# Reshaping a nanobody against a Rahnella stress tolerance protein

The target was a NirD/YgiW/YdeI family stress tolerance protein from Rahnella, or possibly one domain of it.

Target sequence: MVKKSALLIMLFPMFALANHSHTREVTVAQAKTLRDDARVMLTGKIISYAGDDDRYWFQDSTGKIRIDVDDDDDDDERRLIGKTVHIIGDVDKDDGRVEIDVDHVVVGN

Starting nanobody: QVQLQESGGGLVQPGGSLRLSCAASGTSGLGALMGWYRQAPGKERELVASILDDGSTNYAESVEGRFTISRDNVKNTLYLQMNSLKPEDTAMYYCRDLTRNSWGQGTQVTVSS

Modelled complex:
């Protein structure tokens, strides 16, 4: 009886998961206009450390945005400064600030 | 340099299935990040699905649950299994090696009754 009500609540997690799997390839400028939790792929350069653990500045021809890199391999992220990369992650909007929560980084053109 | 050749496109009825293949040659294998893109007439080319060398996948909202991307690193071939096809899936489908920024020439998929 009670479990049937819990199944209806699970639709919210499935909706959030569906948003997470909808990936669009965008520029930095476009990413800043998207909704919170929009899933994106961007191409650009990691240009410097941004002063917080696992945060870097990422830049393309349209602008610069802070990225938060999930770092199971910490040493690899520091090697990425100066390199052109593809990043895949989610838009994170908080208190007027926008960044990308990155879960994949691939070096390439 | 890598050369990519798509195959498996064709005409199919709504609700049908197709499997696209993309054979890579001229290198030691598929790039770390591979993707399928599509372009319908009069529209911009869009990402359909991508796959990393660790097997992680990402899909466009319009195809999630219907399409499956996979890679065979022994055969150096990228696949797109397309199920429950709809007329709006009609497009030229392109294989891309994002690591090397290389494109195939495309294979046409037409979904029509």
């Amino acid at each position: 009886m009670v479990k049937k009500s819990a199944l209806l609540i699970m639709l919210f997690p499935m909706f959030a998961l569906a948003n997470h799997s909808h990936t669009r390839e965008v520029t930095v400028a476009q990413a800043k206009t998207l909704r919170d939790d929009a899933r994106v792929m961007l191409t650009g350069k990691i240009i410097s450390y941004a002063g917080d653990d696992d945060r870097y500045w990422f830049q393309d021809s349209t602008g610069k945005i802070r990225i938060d890199v999930d770092d199971d391999d910490d040493d690899d992220e520091r090697r990425l400064i100066g390199k052109t990369v593809h990043i895949i992650g989610d838009v994170d909007k908080d208190d007027g600030r926008v960044e990308i929560d990155v879960d994949h980084v691939v070096v390439g053109n | 340099q890598v050369q990519l050749q798509e195959s498996g496109g064709g005409l199919v009825q709504p609700g049908g299935s197709l499997r696209l293949s993309c054979a890579a040659s001229g290198t030691s294998g598929l790039g770390a990040l591979m993707g399928w893109y599509r372009q319908a007439p009069g529209k911009e080319r869009e990402l359909v699905a991508s796959i990393l060398d660790d097997g992680s996948t990402n899909y466009a909202e319009s195809v999630e649950g219907r399409f499956t991307i996979s890679r065979d690193n022994v055969k150096n071939t990228l696949y797109l299994q397309m199920n429950s096809l709809k007329p709006e899936d009609t497009a030229m489908y392109y294989c891309r090696d994002l690591t090397r920024n290389s494109w195939g020439q495309g294979t046409q998929v037409t979904v029509s009754s």

Numbering runs sequentially along each chain, not by an antibody scheme. The site combined target strands carrying Arg39, Met41, His86, His104 and Val106 with loop segments around Thr23 and Asn109. The nanobody met it with all three CDR loops and part of its framework.

All structures and binding effects here were computed and would need experiments to confirm them. Each design was compared with its parent, the best design up to that point. Substitutions are always in the nanobody, and the residues they contact are the target's.

1. Ser56→Gln changed a CDR2 residue that only grazed His104. The predicted association with the target seemed to hold, and the starting nanobody remained the parent. Gln56 hydrogen-bonded to His104 and lay against it, but the salt bridge from the binder's Arg96 to Glu25 disappeared. Gain and loss may have cancelled.

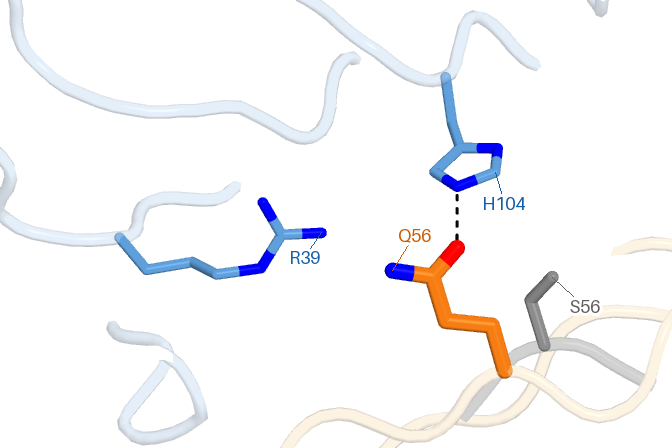
Ser56→Gln near Arg39 and His104, with the old side chain gray, the new one orange and target residues blue. Here and below, any dashes link polar atoms that lie close in one sampled model; the description keeps to bonds found in a majority of the models.

2. Asp54→Ser + Arg96→Phe + Leu98→Thr altered CDR2 and CDR3. Asp54 had brushed His104, Arg96 had paired with Glu25, and Leu98 had rested on Met41 and His86, with a backbone hydrogen bond to the latter. Predicted affinity was far lower than the parent's, and no reliable pose emerged. Losing a charge pair and a hydrophobic contact together could explain this, though no substitution was isolated.

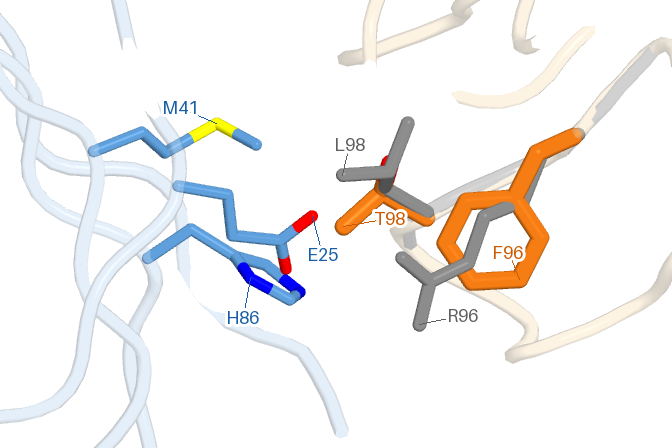
Leu98→Thr and Arg96→Phe, overlaid on the parent's pose, with target Glu25, Met41 and His86.

3. Thr99→Glu replaced a CDR3 residue in faint contact with the stretch from Val106 to Asn109. The modelled interface became stronger, making this the new parent. Glu99 settled against Val106, and the binder's Leu33 gained contact with Ile88. The longer side chain may have seated the loop better, since no salt bridge appeared to account for the gain.

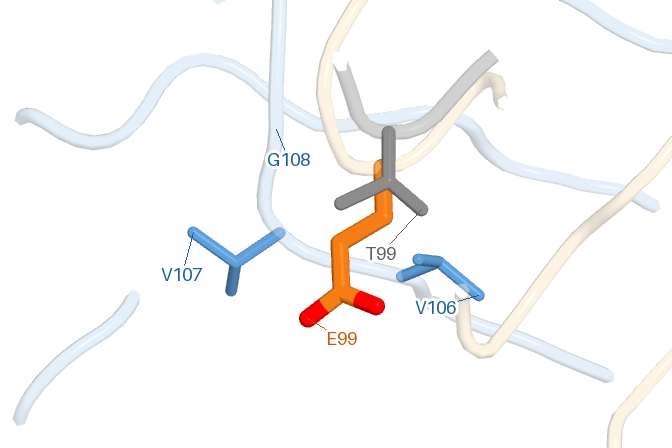
Thr99→Glu beside target Val106, Val107 and Gly108.

4. Asn101→Leu put a hydrophobic side chain where CDR3 leaned on Asn109. The computed association deteriorated. Leu101 touched both Gly108 and Asn109, while the binder's Arg96 lost its salt bridge to Glu25. The polar end of the target chain probably offered leucine little burial in return.

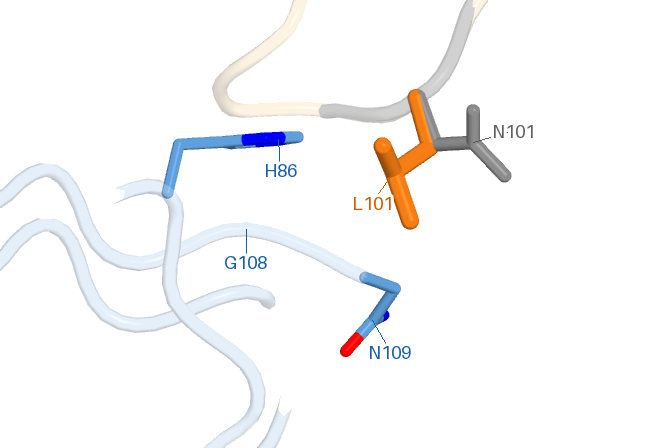
Asn101→Leu with target His86, Gly108 and Asn109, the parent overlaid on the new pose.

5. Ser50→Trp enlarged a CDR2 residue that had no steady target contact. Predicted affinity was higher, and the substitution was carried forward. Trp50 hydrogen-bonded to Thr23 and packed against Thr23 and Ile88, apparently filling space that serine had left empty. Nearby in the binder, Leu47 reached Thr23, Tyr59 lost its backbone bond to Thr23, and Asn58 traded its bond with Arg39 for bonds to the backbone of Ser21 and Thr23.

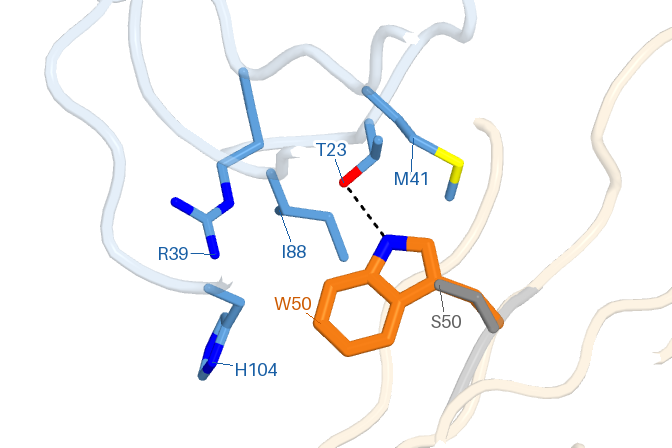
Ser50→Trp among target Thr23, Arg39, Met41, Ile88 and His104.

6. Leu52→Trp placed a large aromatic ring where CDR2 rested on His104. The modelled interface became much weaker, with no dependable pose to inspect. One possibility is that the ring was too bulky for the space leucine had occupied.

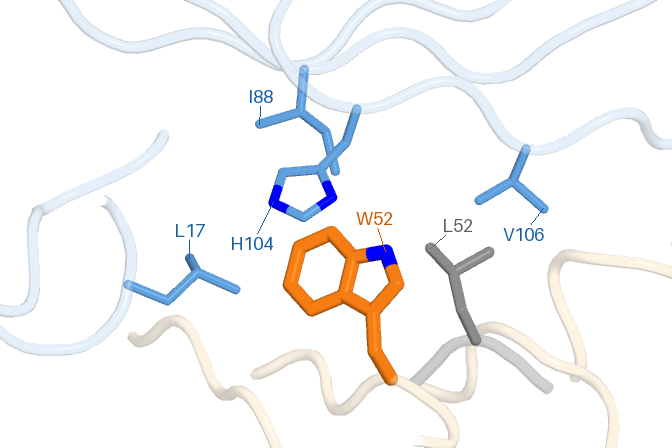
Leu52→Trp with target Ile88, His104 and Val106.

7. Glu99→Ile swapped the acidic residue lying against Val106 for a branched hydrophobic one. The predicted association worsened. Ile99 still touched Val106 and added a backbone-to-backbone hydrogen bond with Asn109, but the binder's Leu33 left Ile88. Matching a target valine with a greasy partner was apparently not enough here.

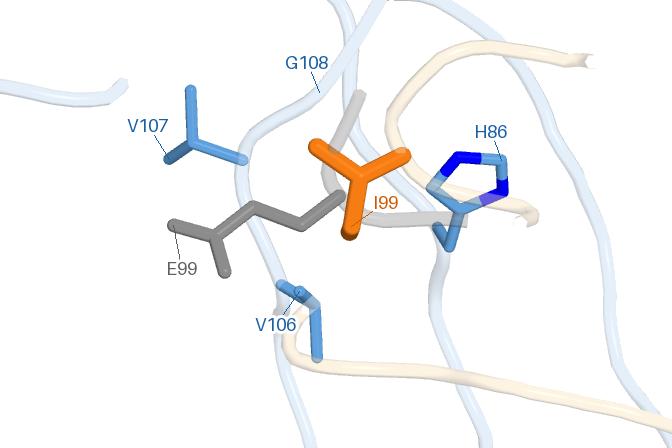
Glu99→Ile near target His86, Val106, Val107 and Gly108.

8. Trp50→Tyr + Leu52→Trp + Asn101→Ser changed the residues contacting, respectively, Thr23 and Ile88, His104, and Asn109. Computed affinity fell far below the parent's, and the binder could not be placed with confidence. Trp52 was the likeliest cause, having had the same effect alone, so little could be learned about the other two substitutions.

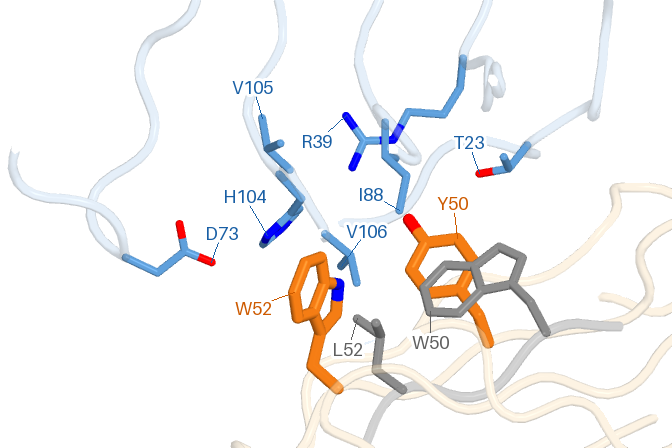
Trp50→Tyr and Leu52→Trp with target Thr23, Arg39, Ile88, His104 and Val106.

9. Leu52→Glu brought a negative charge to the contact with His104. The interface was predicted to be far weaker, and the pose was again uncertain. Glutamate is much smaller than tryptophan, so bulk could not be the whole story. A carboxylate may have been costly to bury near the target's hydrophobic Ile88 and Val106.

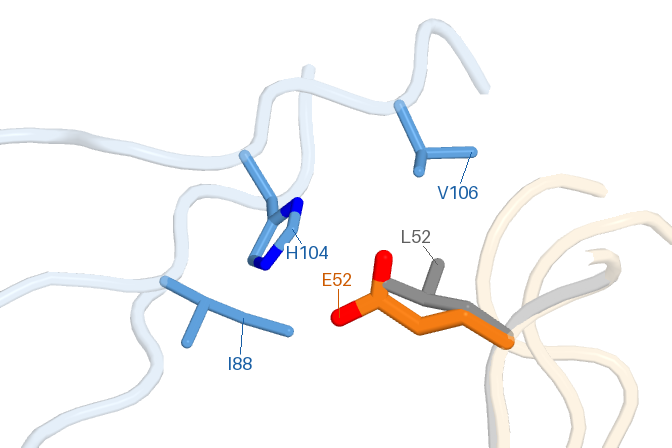
Leu52→Glu, overlaid on the parent's pose, with target Ile88, His104 and Val106.

10. Leu52→Tyr offered His104 a ring with a hydroxyl in place of leucine. The modelled association deteriorated sharply. Tyr52 did pack against both His104 and Ile88, so the contacts alone did not explain the drop. Together, the variants suggested a preference for a compact, nonpolar side chain.

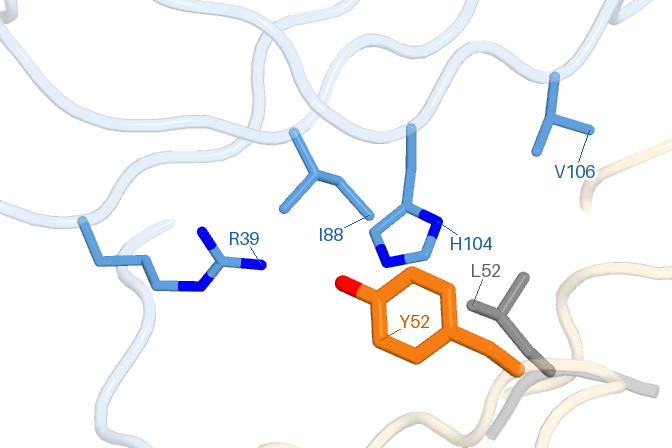
Leu52→Tyr among target Arg39, Ile88, His104 and Val106.

11. Glu99→Met gave the contact with Val106 a side chain of similar length but no charge. Predicted affinity was lower than the parent's. Like isoleucine, methionine kept the Val106 contact and made a backbone bond with Asn109. Since threonine had also done less well, glutamate's charge or polarity may have mattered, although no specific partner for it was evident.

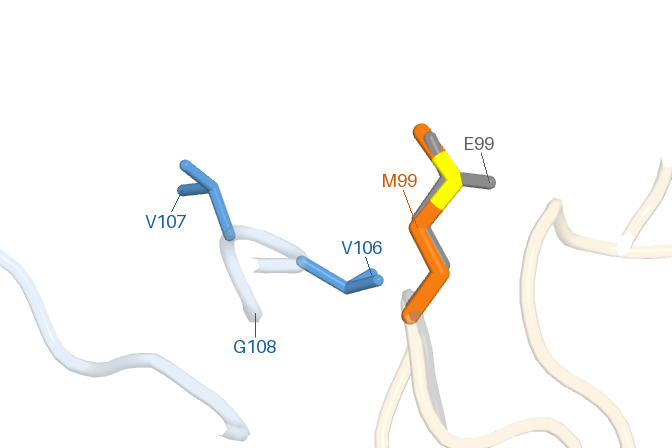
Glu99→Met beside target Val106, Val107 and Gly108.

12. Asn58→Leu removed a CDR2 amide that hydrogen-bonded to Thr23 and to the backbone of Ser21 and Thr23. The computed interface became weaker. Leu58 packed against Thr23, Arg39 and Ile88, but its side chain could form no hydrogen bonds. The binder's Trp50 gained contact with Glu25 while losing Ile88 and its bond to Thr23, and Leu47 also left Thr23. Packing seemed a poor replacement for this polar network.

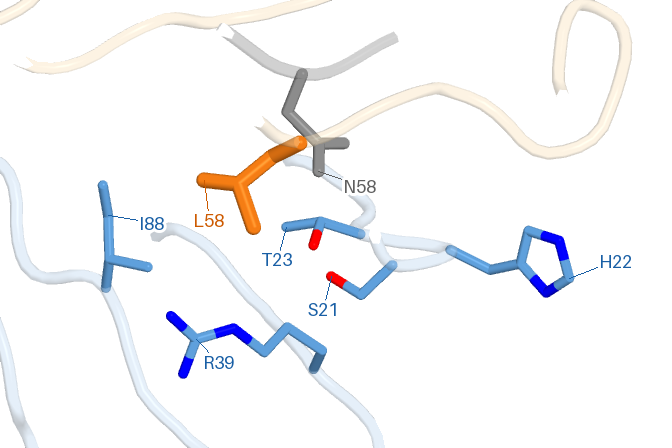
Asn58→Leu with target Ser21, His22, Thr23, Arg39 and Ile88.

13. Trp50→Tyr + Leu98→Phe + Asn101→Ser changed the residues contacting, respectively, Thr23 and Ile88, Met41 and His86, and Asn109. The predicted association improved greatly, and all three substitutions entered the parent. Tyr50 kept tryptophan's contacts and added Met41, while Phe98 kept leucine's packing and its backbone bond to His86. Ser101 only skimmed Gly108 and Asn109, and the binder's Leu47 left Thr23. The two rings may have covered the patch around Met41 more snugly, but no single substitution could be credited.

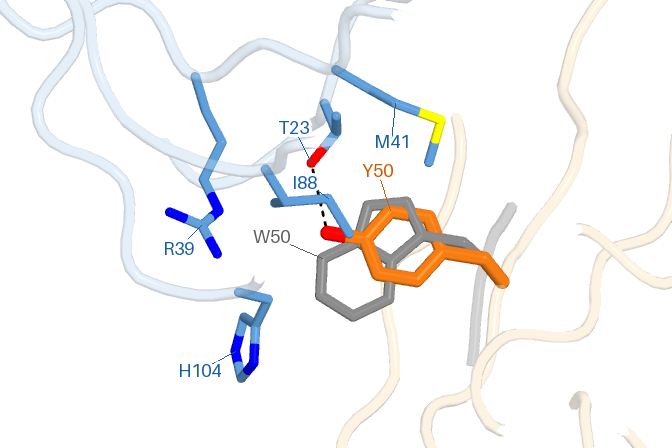
Trp50→Tyr among target Thr23, Arg39, Met41, Ile88 and His104.

14. Asn58→Gln lengthened by one carbon the amide that gripped Ser21 and Thr23. Modelled affinity was lower than that of the new parent. Gln58 kept a hydrogen bond to Thr23 but, like leucine, lost the bonds to the target backbone. The position appeared to need both asparagine's polarity and its short reach.

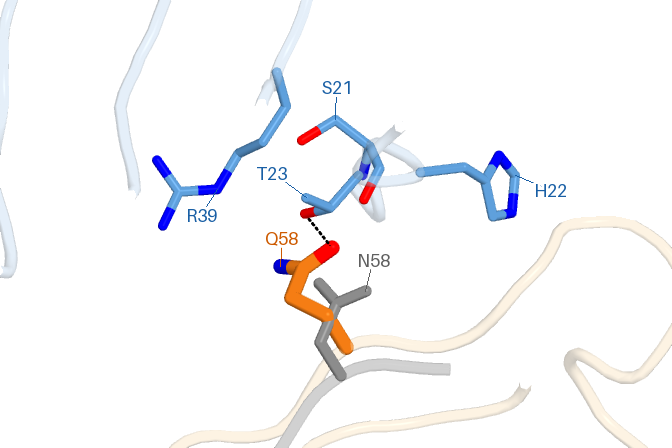
Asn58→Gln with target Ser21, His22, Thr23 and Arg39.

15. Met34→Val shortened a CDR1 residue with no lasting target contact. The predicted interface became neither stronger nor weaker, and the parent was retained. Val34 also stayed clear of the target, which probably explained the indifference.

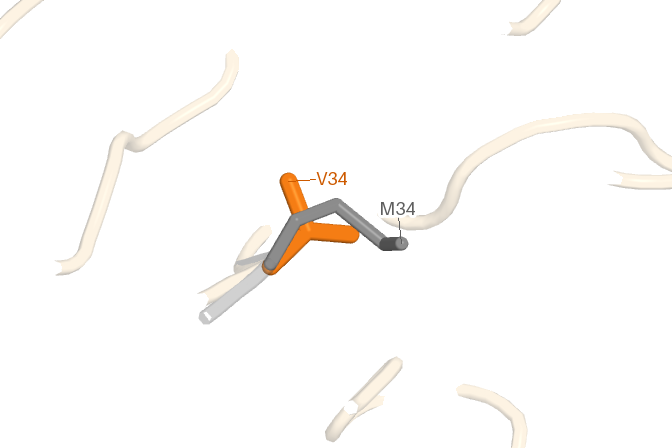
Met34→Val, with no target residue close enough to draw.

16. Ser28→Thr added a methyl group at another CDR1 position outside the interface. The computed association seemed to hold, and Ser28 stayed. Threonine made no steady contact either, so the extra methyl presumably had nothing to act on.

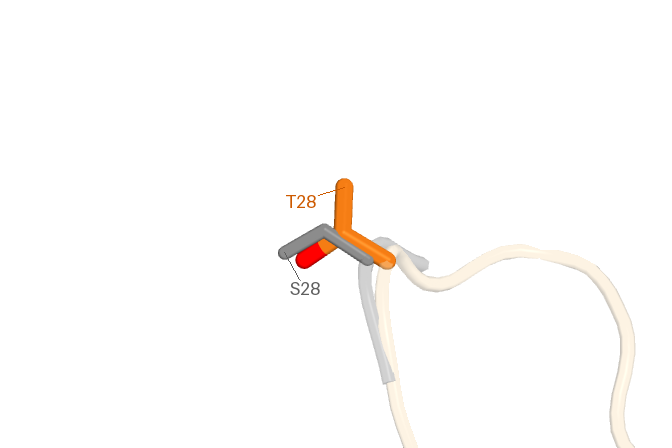
Ser28→Thr, with no target residue in range.

17. Leu52→Trp + Ser56→Asn + Glu99→Thr altered the packing on His104, a glancing contact with that histidine, and the packing on Val106. Predicted affinity was lower. This time Trp52 found a place against His104 and Val106, but the binder's Leu33 lost both Ile88 and Val106. Asn56 made no steady contact, and Thr99 only brushed Val106 through Gly108. The ring may have crowded out Leu33, though the return to threonine could also have contributed.

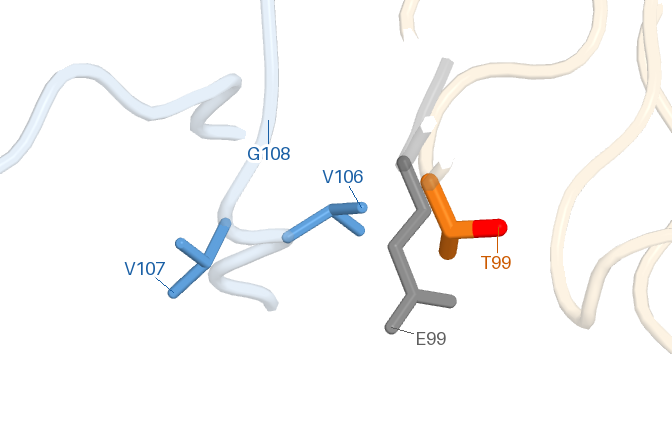
Glu99→Thr beside target Val106, Val107 and Gly108.

18. Asp53→Asn neutralized a CDR2 residue that had no regular contact with the target. The modelled interface was about as strong as before, so the parent stood. Asn53 also remained out of contact, suggesting that this charge mattered little.

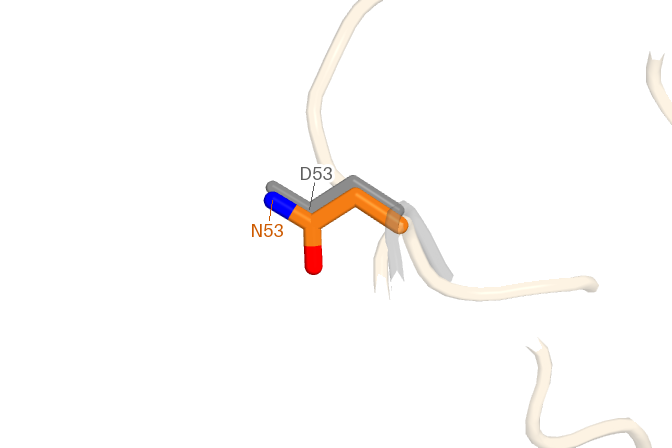
Asp53→Asn, with no target residue near enough to show.

19. Leu33→Thr + Asn58→Gln + Phe98→His touched every CDR. Leu33 had rested on Ile88 and Val106, Asn58 had bonded to Ser21 and Thr23, and Phe98 had covered Met41 and His86. The predicted association deteriorated severely, leaving no trustworthy pose. Gln58 had been unfavorable alone, and making two hydrophobic contacts more polar probably compounded the loss.

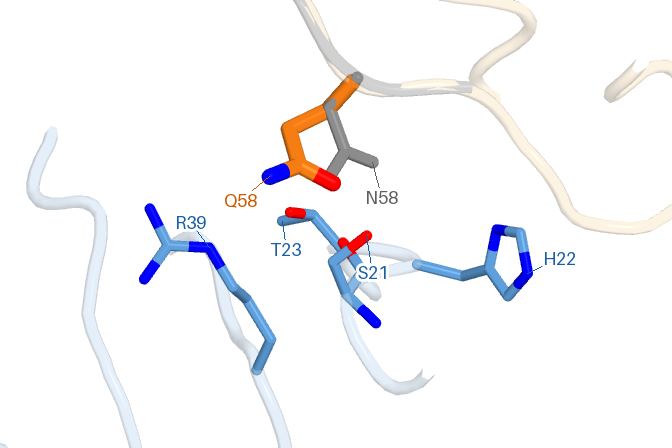
Asn58→Gln, overlaid on the parent's pose, with target Ser21, His22, Thr23 and Arg39.

The best overall was design 13, which differed from the start by Ser50→Tyr + Leu98→Phe + Thr99→Glu + Asn101→Ser. It had a confidently modelled interface and was predicted to bind far better than the starting nanobody.

Final nanobody: QVQLQESGGGLVQPGGSLRLSCAASGTSGLGALMGWYRQAPGKERELVAYILDDGSTNYAESVEGRFTISRDNVKNTLYLQMNSLKPEDTAMYYCRDFERSSWGQGTQVTVSS

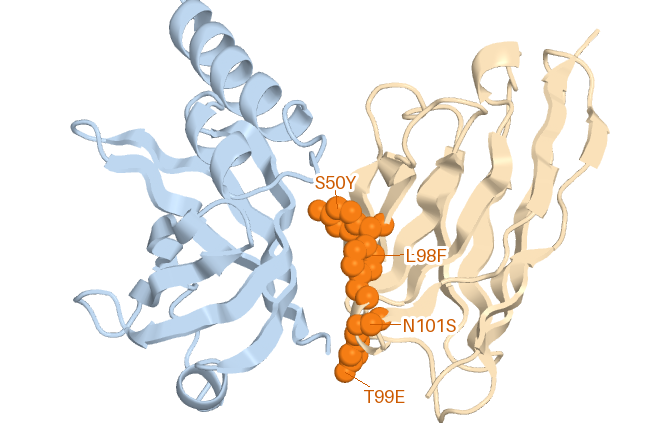
The final complex, with the target pale blue, the nanobody pale orange and side chains that differ from the start as orange spheres.

The predictions favored hydrophobic cover for the target's strands. That meant an aromatic residue at binder position 50 reaching Ile88 and hydrogen-bonding to Thr23, Leu33 on Ile88 and Val106, and a compact Leu52 against His104. The best design also had Phe98 on Met41 and His86, though its advantage over leucine was never isolated.

Around that core, the predictions favored polar side chains: a short Asn58 for the backbone of Ser21 and Thr23, and Glu99 beside Val106. The binder's Tyr37 and Arg96 held the target's Glu25, while its Tyr59, Glu61 and Glu64 met His22. Modest changes at positions 28, 34, 53 and 56 made little difference. The predictions argued against aromatic or acidic residues at 52, leucine or glutamine at 58, and hydrophobic replacements at 99 and 101, even when these added contacts.